Shaping a helical minibinder against a bacterial glutaredoxin

The target is a glutaredoxin family protein from a Gammaproteobacteria bacterium, possibly just one domain of it. Glutaredoxins are small proteins best known for thiol-disulfide exchange.

Target sequence: MSERLRVYVRHGCHLCDDMLLALEAVKTRWSFELEITDISGDEALEACYGTRIPVLQGEQTEICYYFLDEEALQAYFSRT

The starting design is a helical minibinder of 83 residues: SDEDLMSEEVKEIMYKAIEEVAEEVAKYDLDEIMAMFLFLNRVHRGIKSKLSLEEYKLVFRWIDKNKGRILKKIREKKEKISQ

Structure prediction before any mutation:
Amino acid sequence: MSERLRVYVRHGCHLCDDMLLALEAVKTRWSFELEITDISGDEALEACYGTRIPVLQGEQTEICYYFLDEEALQAYFSRT
Amino acid sequence: SDEDLMSEEVKEIMYKAIEEVAEEVAKYDLDEIMAMFLFLNRVHRGIKSKLSLEEYKLVFRWIDKNKGRILKKIREKKEKISQ
């Protein structure tokens, strides 16, 4: 089963577009599925993530935010 | 890790973004979450094709550490635009 990652985004987010493109490019190195969650209009998600989007979230841990950090992603996939 | 690591061009882009976001905050009465979102978007658009990846990362790490300072400058500019 592929790992499932989530990206928290907002409509009109240019940084989000770049992170999603970077994530697609690295699928040749790691196997994962992406779930994309738009935080717009969700008060709890806006409070948690609204000033830090895009946020890349793994299983029970945050991987990185603003831009794809490949060292952080490597560290995440190196966990058992 | 501080403002001295950024070029004058990047600083000008950030100052312009502060002014433009302040105008939108004044016009639409936006909160600080939306102000920061718009600021990040404008800075990204201004530097995306101009900086190396390492310079780009340094700018956003500086912004992350300085959100309060940035929001204060946006608020000050907004106040000059409105009463």

The site has three parts on the target. A loop carrying R10, G12 and C13 runs into a helix bearing H14, L15 and D18. A second loop presents G50 and T51, and the aromatic residues Y65, Y66 and F67 line a strand and the loop after it. The binder lays its second helix across the first two parts and its third mainly along the aromatic stretch.

All the structures and binding effects described here are computed, and none has been measured. In each round, a script makes one edit to the best design so far.

Round 1 tries E23→D in the binder's first helix, where the glutamate has no lasting contact with the target. The edit is predicted to be neutral and is not kept. The aspartate makes no contact either, and shortening an acidic side chain away from the site probably changes little that the target can sense.

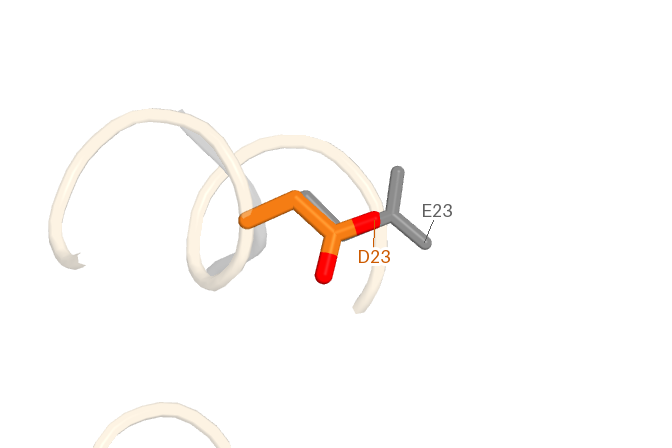
E23→D, with no target residue near enough to draw; in the close-ups the old side chain is gray, the new one orange and target residues blue. Only one of the repeated predictions is pictured each time, with dashes for its possible hydrogen bonds; the text counts only contacts that most of the models share.

Round 2 makes I33→F in the second helix, where the isoleucine rests against the target's G50 and T51. The variant scores far below the starting design and is dropped. No reliable binding arrangement emerges, so there are no new contacts to read. Glycine lets a neighbour come right up to the backbone, and a fit that close may leave no room for a rigid ring.

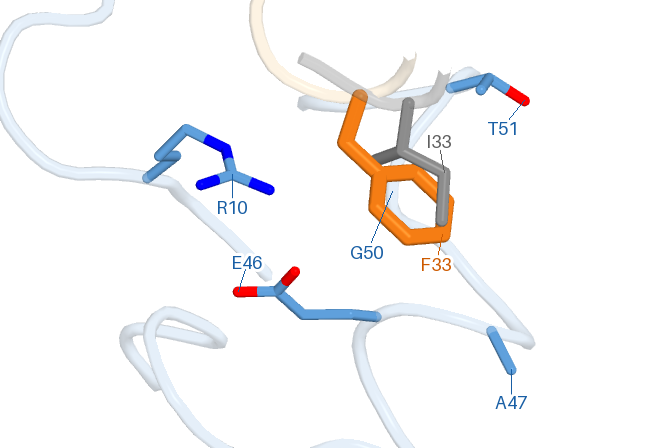
I33→F, shown with the target's R10, E46, A47, G50 and T51.

In round 3 the edit is D64→E, in the third helix. The aspartate lies against the target's Y65 and Y66 and hydrogen bonds to both. The modelled interaction gets much weaker, and the aspartate stays. The variant cannot be placed on the target with confidence. Since the charge is unchanged, the likely trouble is reach: an extra methylene could push the carboxylate beyond the spot where both tyrosines can meet it.

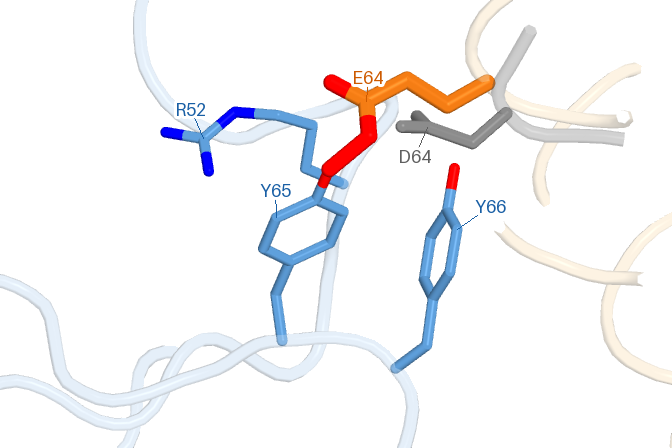
D64→E beside the target's R52, Y65 and Y66.

Round 4 tests M36→Y, replacing a second-helix methionine that leans on the target's T51. This comes out far behind in the prediction and is discarded. Again the docking is too uncertain to give contacts. Methionine can bend to fit a small space, whereas tyrosine brings a broad ring and a hydroxyl that this space probably cannot take.

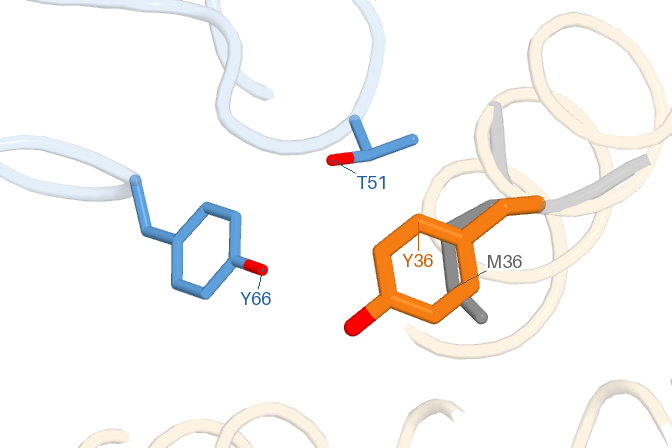
M36→Y laid onto the earlier design's pose, with the target's T51 and Y66.

Round 5 puts a different residue at that same contact with T51, M36→I. The variant is superior by the score and becomes the best design so far. The isoleucine touches T51 just as the methionine did, so the contacts alone don't explain the gain. A compact, branched hydrocarbon may sit more snugly against the threonine, with less flexibility to give up on binding.

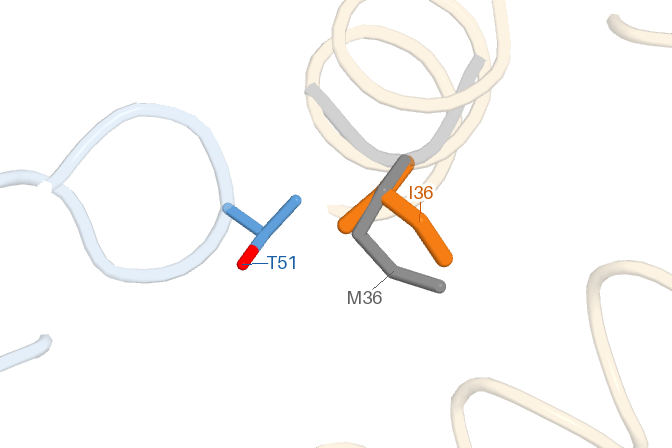
M36→I next to the target's T51.

Round 6 reverses a charge in the second helix with K48→E, where the lysine forms a salt bridge to the target's D18. The edit is predicted to be deleterious and is left behind. The glutamate sits close to D18, so an attraction has become a repulsion, which is the likely cost. Nearby, the binder's R45 settles against the target's H14 while its N41 loses its packing there.

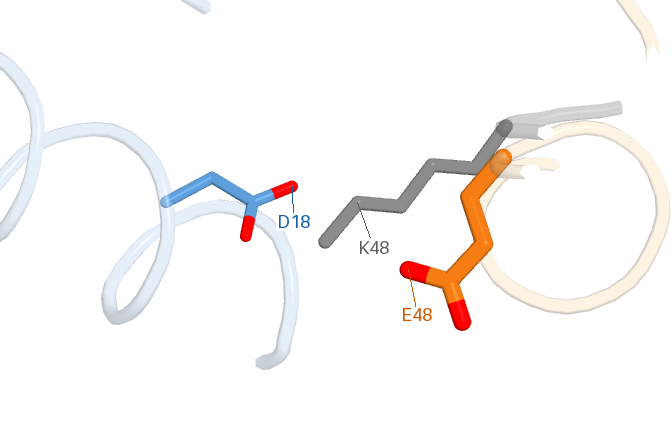
K48→E and the target's D18.

Round 7 tries R45→M, also in the second helix, where the arginine only grazes the target's H14 in the current model. The prediction hardly moves, and the arginine stays. The methionine does lie against H14, but the binder's F37 loses contact with the target's I53. The two changes may cancel, or this position may simply contribute little.

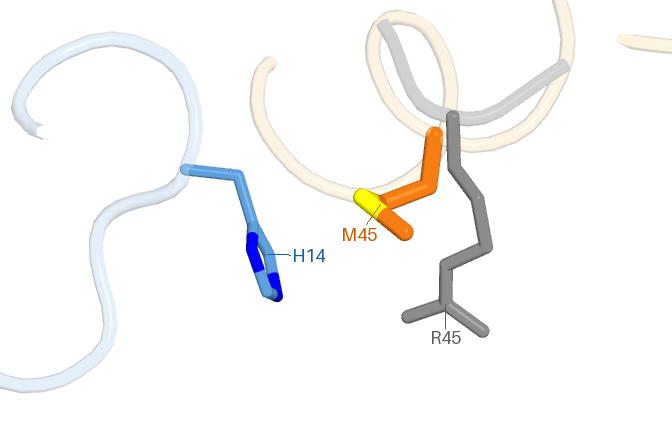
R45→M alongside the target's H14.

In round 8, K57→W replaces a third-helix lysine that lies against the target's F67. The variant is far inferior by the score and is not taken up. The model finds no convincing way to seat it. Pairing two aromatic rings sounds attractive, but lysine can offer F67 a slim, flexible hydrocarbon stem, and the stiff indole may be too wide for that place. The lost positive charge could also matter.

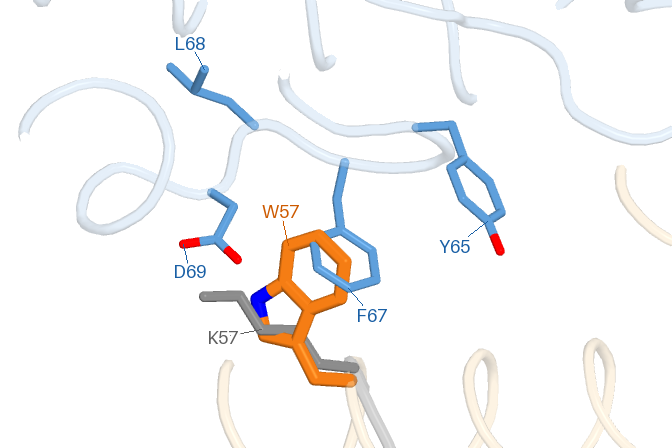
K57→W overlaid on the earlier design's pose, with the target's Y65, F67, L68 and D69.

Round 9 moves one residue back for Y56→W. The binder's tyrosine makes only glancing contact with the target's L15 and D18. Here the modelled interaction becomes far weaker, and the edit is rejected. With no dependable complex to inspect, I can only infer that the larger ring crowds the space beside the target's helix.

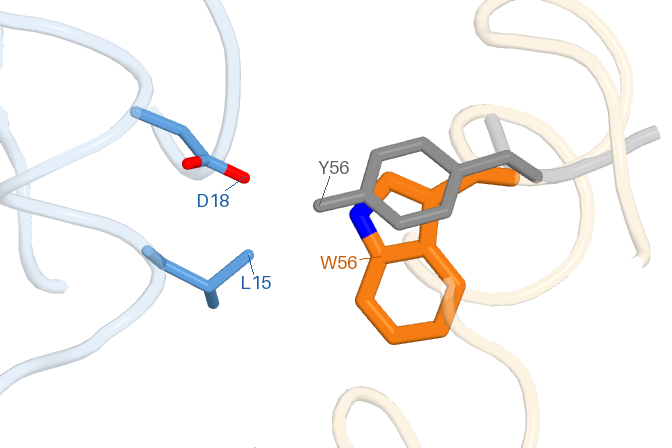
Y56→W laid onto the earlier design's pose, with the target's L15 and D18.

Round 10 makes Y56→Q, starting from the same tyrosine and its faint contact with L15 and D18. The variant comes out far ahead in the prediction and is now the best design so far, carrying I36 and Q56. The glutamine lies against the target's F67, and the binder's H44 and L53 reach that ring too. Farther along, the binder's K67 gains a hydrogen bond to the target's Y66, while N41 and H44 stop packing against the target's H14.

Taken with the tryptophan result, this suggests that a ring at position 56 gets in the way. A slimmer side chain seems to let the binder settle toward the aromatic stretch, so the benefit is probably spread over several residues.

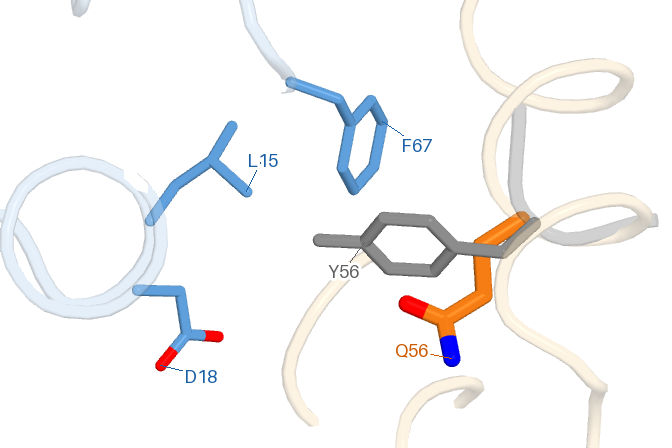
Y56→Q with the target's L15, D18 and F67.

Round 11 tests K67→S in the binder's third helix. This lysine rests on the target's T51, hydrogen bonds to its backbone and side chain, and also bonds to Y66. The variant scores below the best design so far, so the lysine is retained. Serine keeps no steady hold on the target, and the binder's D64 loses its own hydrogen bond to Y66. Serine is presumably too short to link the T51 loop with the tyrosine, and the lysine may also help hold D64 in place.

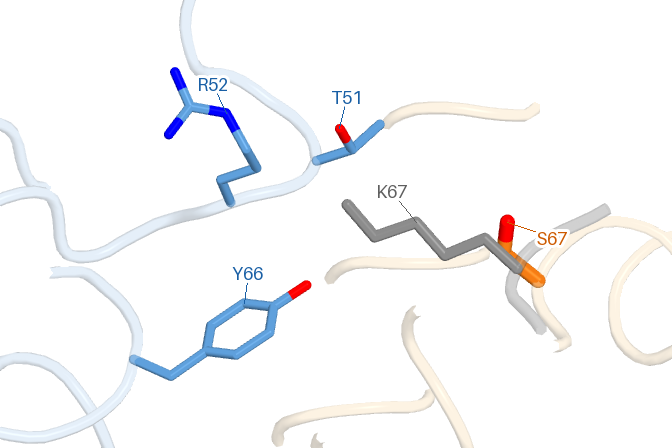
K67→S near the target's T51, R52 and Y66.

Round 12 returns to the binder lysine lying on the target's F67, with K57→R. The two designs finish about level in the prediction, and the lysine stays. Arginine keeps the F67 contact and adds a hydrogen bond to the backbone of the target's L68, while the binder's K67 loses its packing on T51. Unlike tryptophan, arginine preserves a long, flexible, positive side chain, which may be all this position needs.

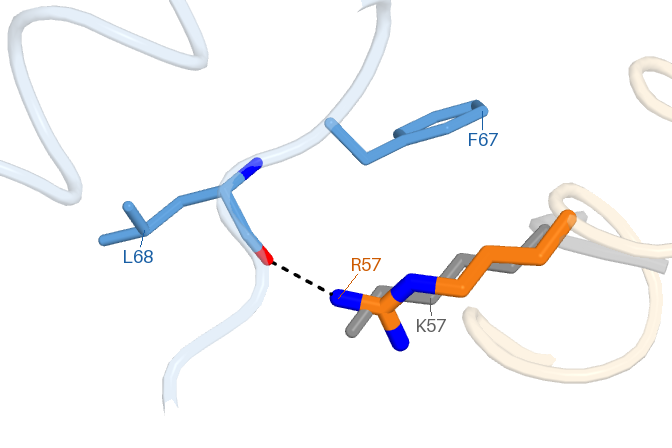
K57→R with the target's F67 and L68.

In round 13 the edit is I36→K, at the isoleucine that touches the target's T51. It is predicted to be strongly deleterious and is not carried forward. The variant has no well-defined placement on the target. Lysine is about as slender as the original methionine, so charge is the likelier problem: it would be costly to bury here, and the target's R52 is nearby.

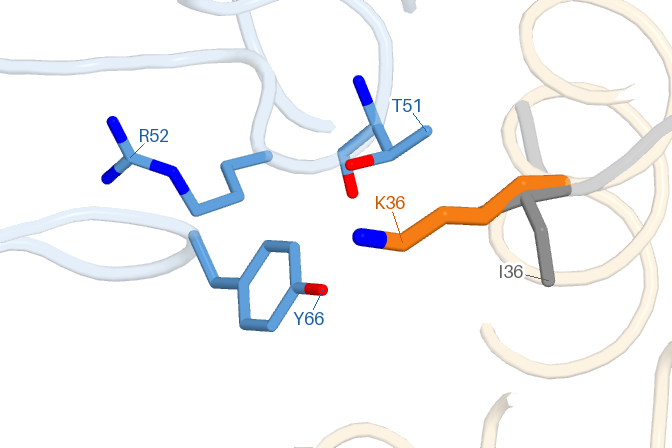
I36→K overlaid on the earlier design's pose, with the target's T51, R52 and Y66.

Round 14 tries N41→E in the second helix, where the asparagine now just hydrogen bonds to the backbone of the target's G12. The modelled interaction gets stronger, and E41 joins I36 and Q56 in the best design so far. The glutamate lies against the target's C13 and H14 and hydrogen bonds to both the backbone and the side chain of H14. The G12 bond goes, as does the contact between the binder's H44 and the target's F67.

H14 sits near the start of a helix, where backbone NH groups are left exposed and the helix dipole favors negative charge. A carboxylate with enough reach suits such a place, which probably accounts for the gain.

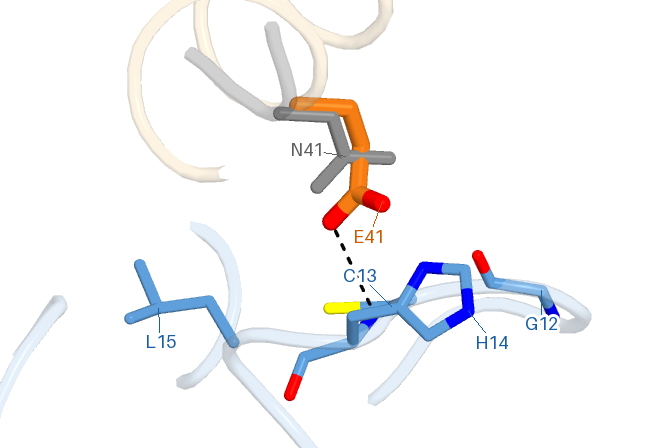
N41→E with the target's G12, C13, H14 and L15.

Round 15 makes I36→V, trimming the side chain that rests on the target's T51. The score is essentially unchanged, and isoleucine remains. Valine still reaches T51. Across the residues tried here, the compact branched hydrocarbons fare best, methionine is workable, and tyrosine and lysine fare far worse, which points to a small, nonpolar space.

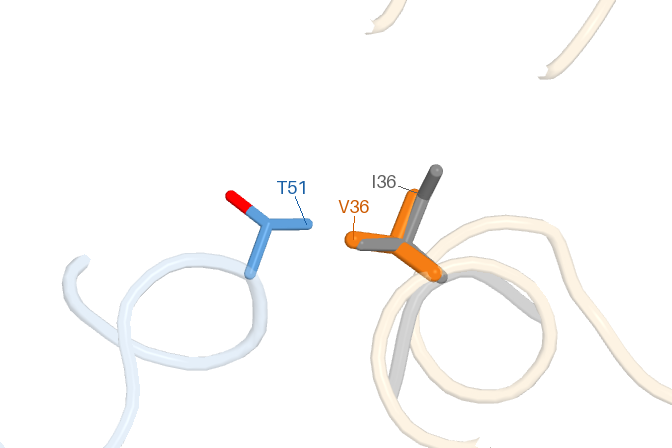
I36→V against the target's T51.

Round 16 tests W62→F, at a third-helix tryptophan with no persistent target contact. The variant scores neither clearly above nor clearly below the best design so far and is set aside. The phenylalanine doesn't engage the target either, and the smaller ring apparently leaves the binding face intact.

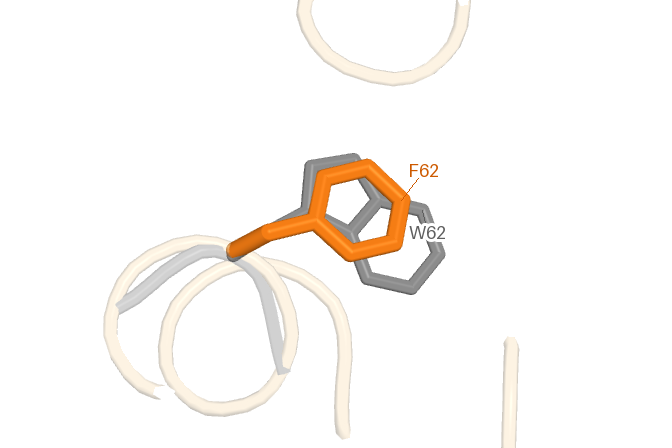
W62→F, with no target residue close enough to be drawn.

In round 17, G46→R adds a side chain to the second helix, at a glycine that has no steady contact with the target. The predicted effect is neutral, so the glycine stays. The arginine finds no partner on the target, presumably because it points away from the site. The binder's H44 regains the target's F67, with no evident benefit.

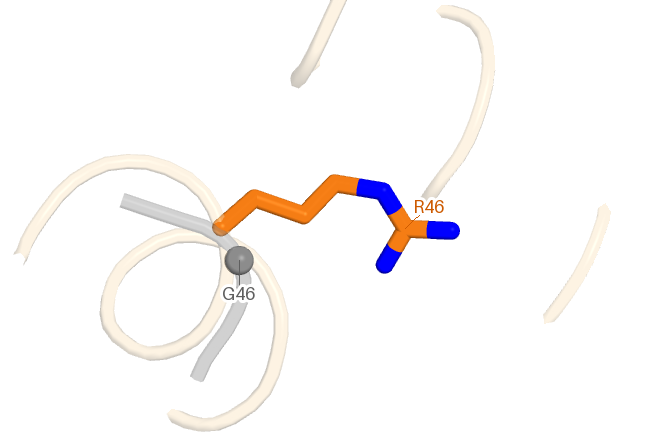
G46→R, with no target residue within drawing range.

Round 18 makes S82→N near the binder's C-terminus, where the serine is not engaged with the target. The modelled interaction stays much as it was, and the edit is not adopted. Asparagine is equally uninvolved, as one would expect of a small polar swap away from the interface.

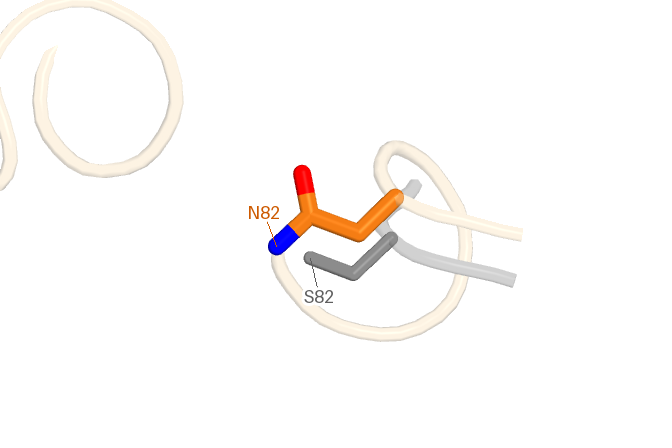
S82→N, with no target residue near enough to show.

Round 19 tries A22→S in the first helix, at an alanine with no regular target contact. The prediction again shows a near tie, and the alanine is kept. Serine makes no contact either, and its added hydroxyl seems not to disturb the helices that do.

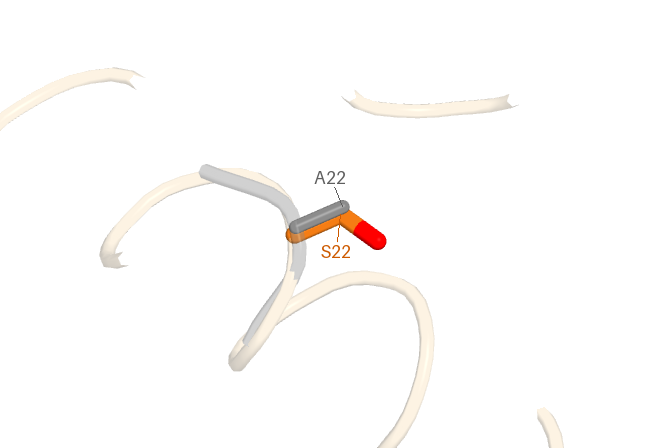
A22→S, with no target residue close enough to appear.

The best design overall is the one from round 14, with M36→I, Y56→Q and N41→E. It scores far above the starting design, and its interface is predicted with confidence.

Final sequence: SDEDLMSEEVKEIMYKAIEEVAEEVAKYDLDEIMAIFLFLERVHRGIKSKLSLEEQKLVFRWIDKNKGRILKKIREKKEKISQ

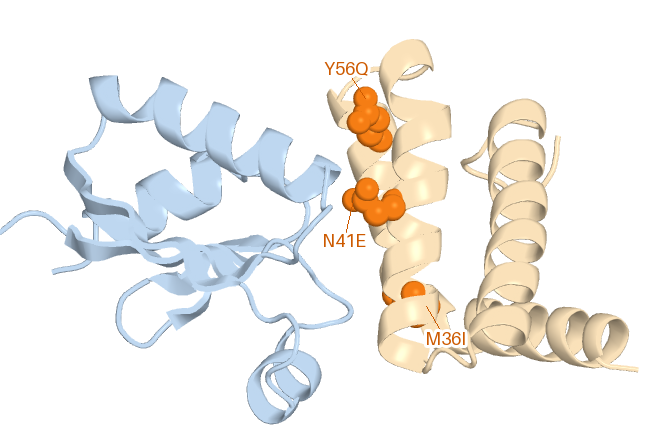
The whole final complex, with the target pale blue, the binder pale orange and the side chains that differ from the start as orange spheres.

At the target's G50 and T51 loop, the predictions favor compact hydrophobic side chains: isoleucine at binder position 33, and isoleucine or valine at 36. At the start of the target's H14 helix they favor glutamate at 41, and farther along a lysine at 48 to pair with D18. Along the aromatic stretch they favor aspartate at 64 for the target's Y65 and Y66, with the long lysine at binder position 67 reaching across to T51. Around the target's F67, they prefer a slim glutamine at 56 and lysine or arginine at 57.

The binder's M34, F37, L40, H44, L53 and F60 complete the modelled interface, with F60 spanning the target's L15, Y66 and F67. These were never edited, so their preferences are untested. Edits at 22, 23, 46, 62 and 82, all off the interface, make little predicted difference, as does the one at 45 on its edge.

The predictions argue most strongly against aromatic rings at 33, 36, 56 and 57, lysine at 36, and lengthening the aspartate at 64. They also disfavor an acid facing D18 and a short side chain at binder position 67. In these models, the target rewards side chains sized to the space available, with charges placed where it has a partner for them.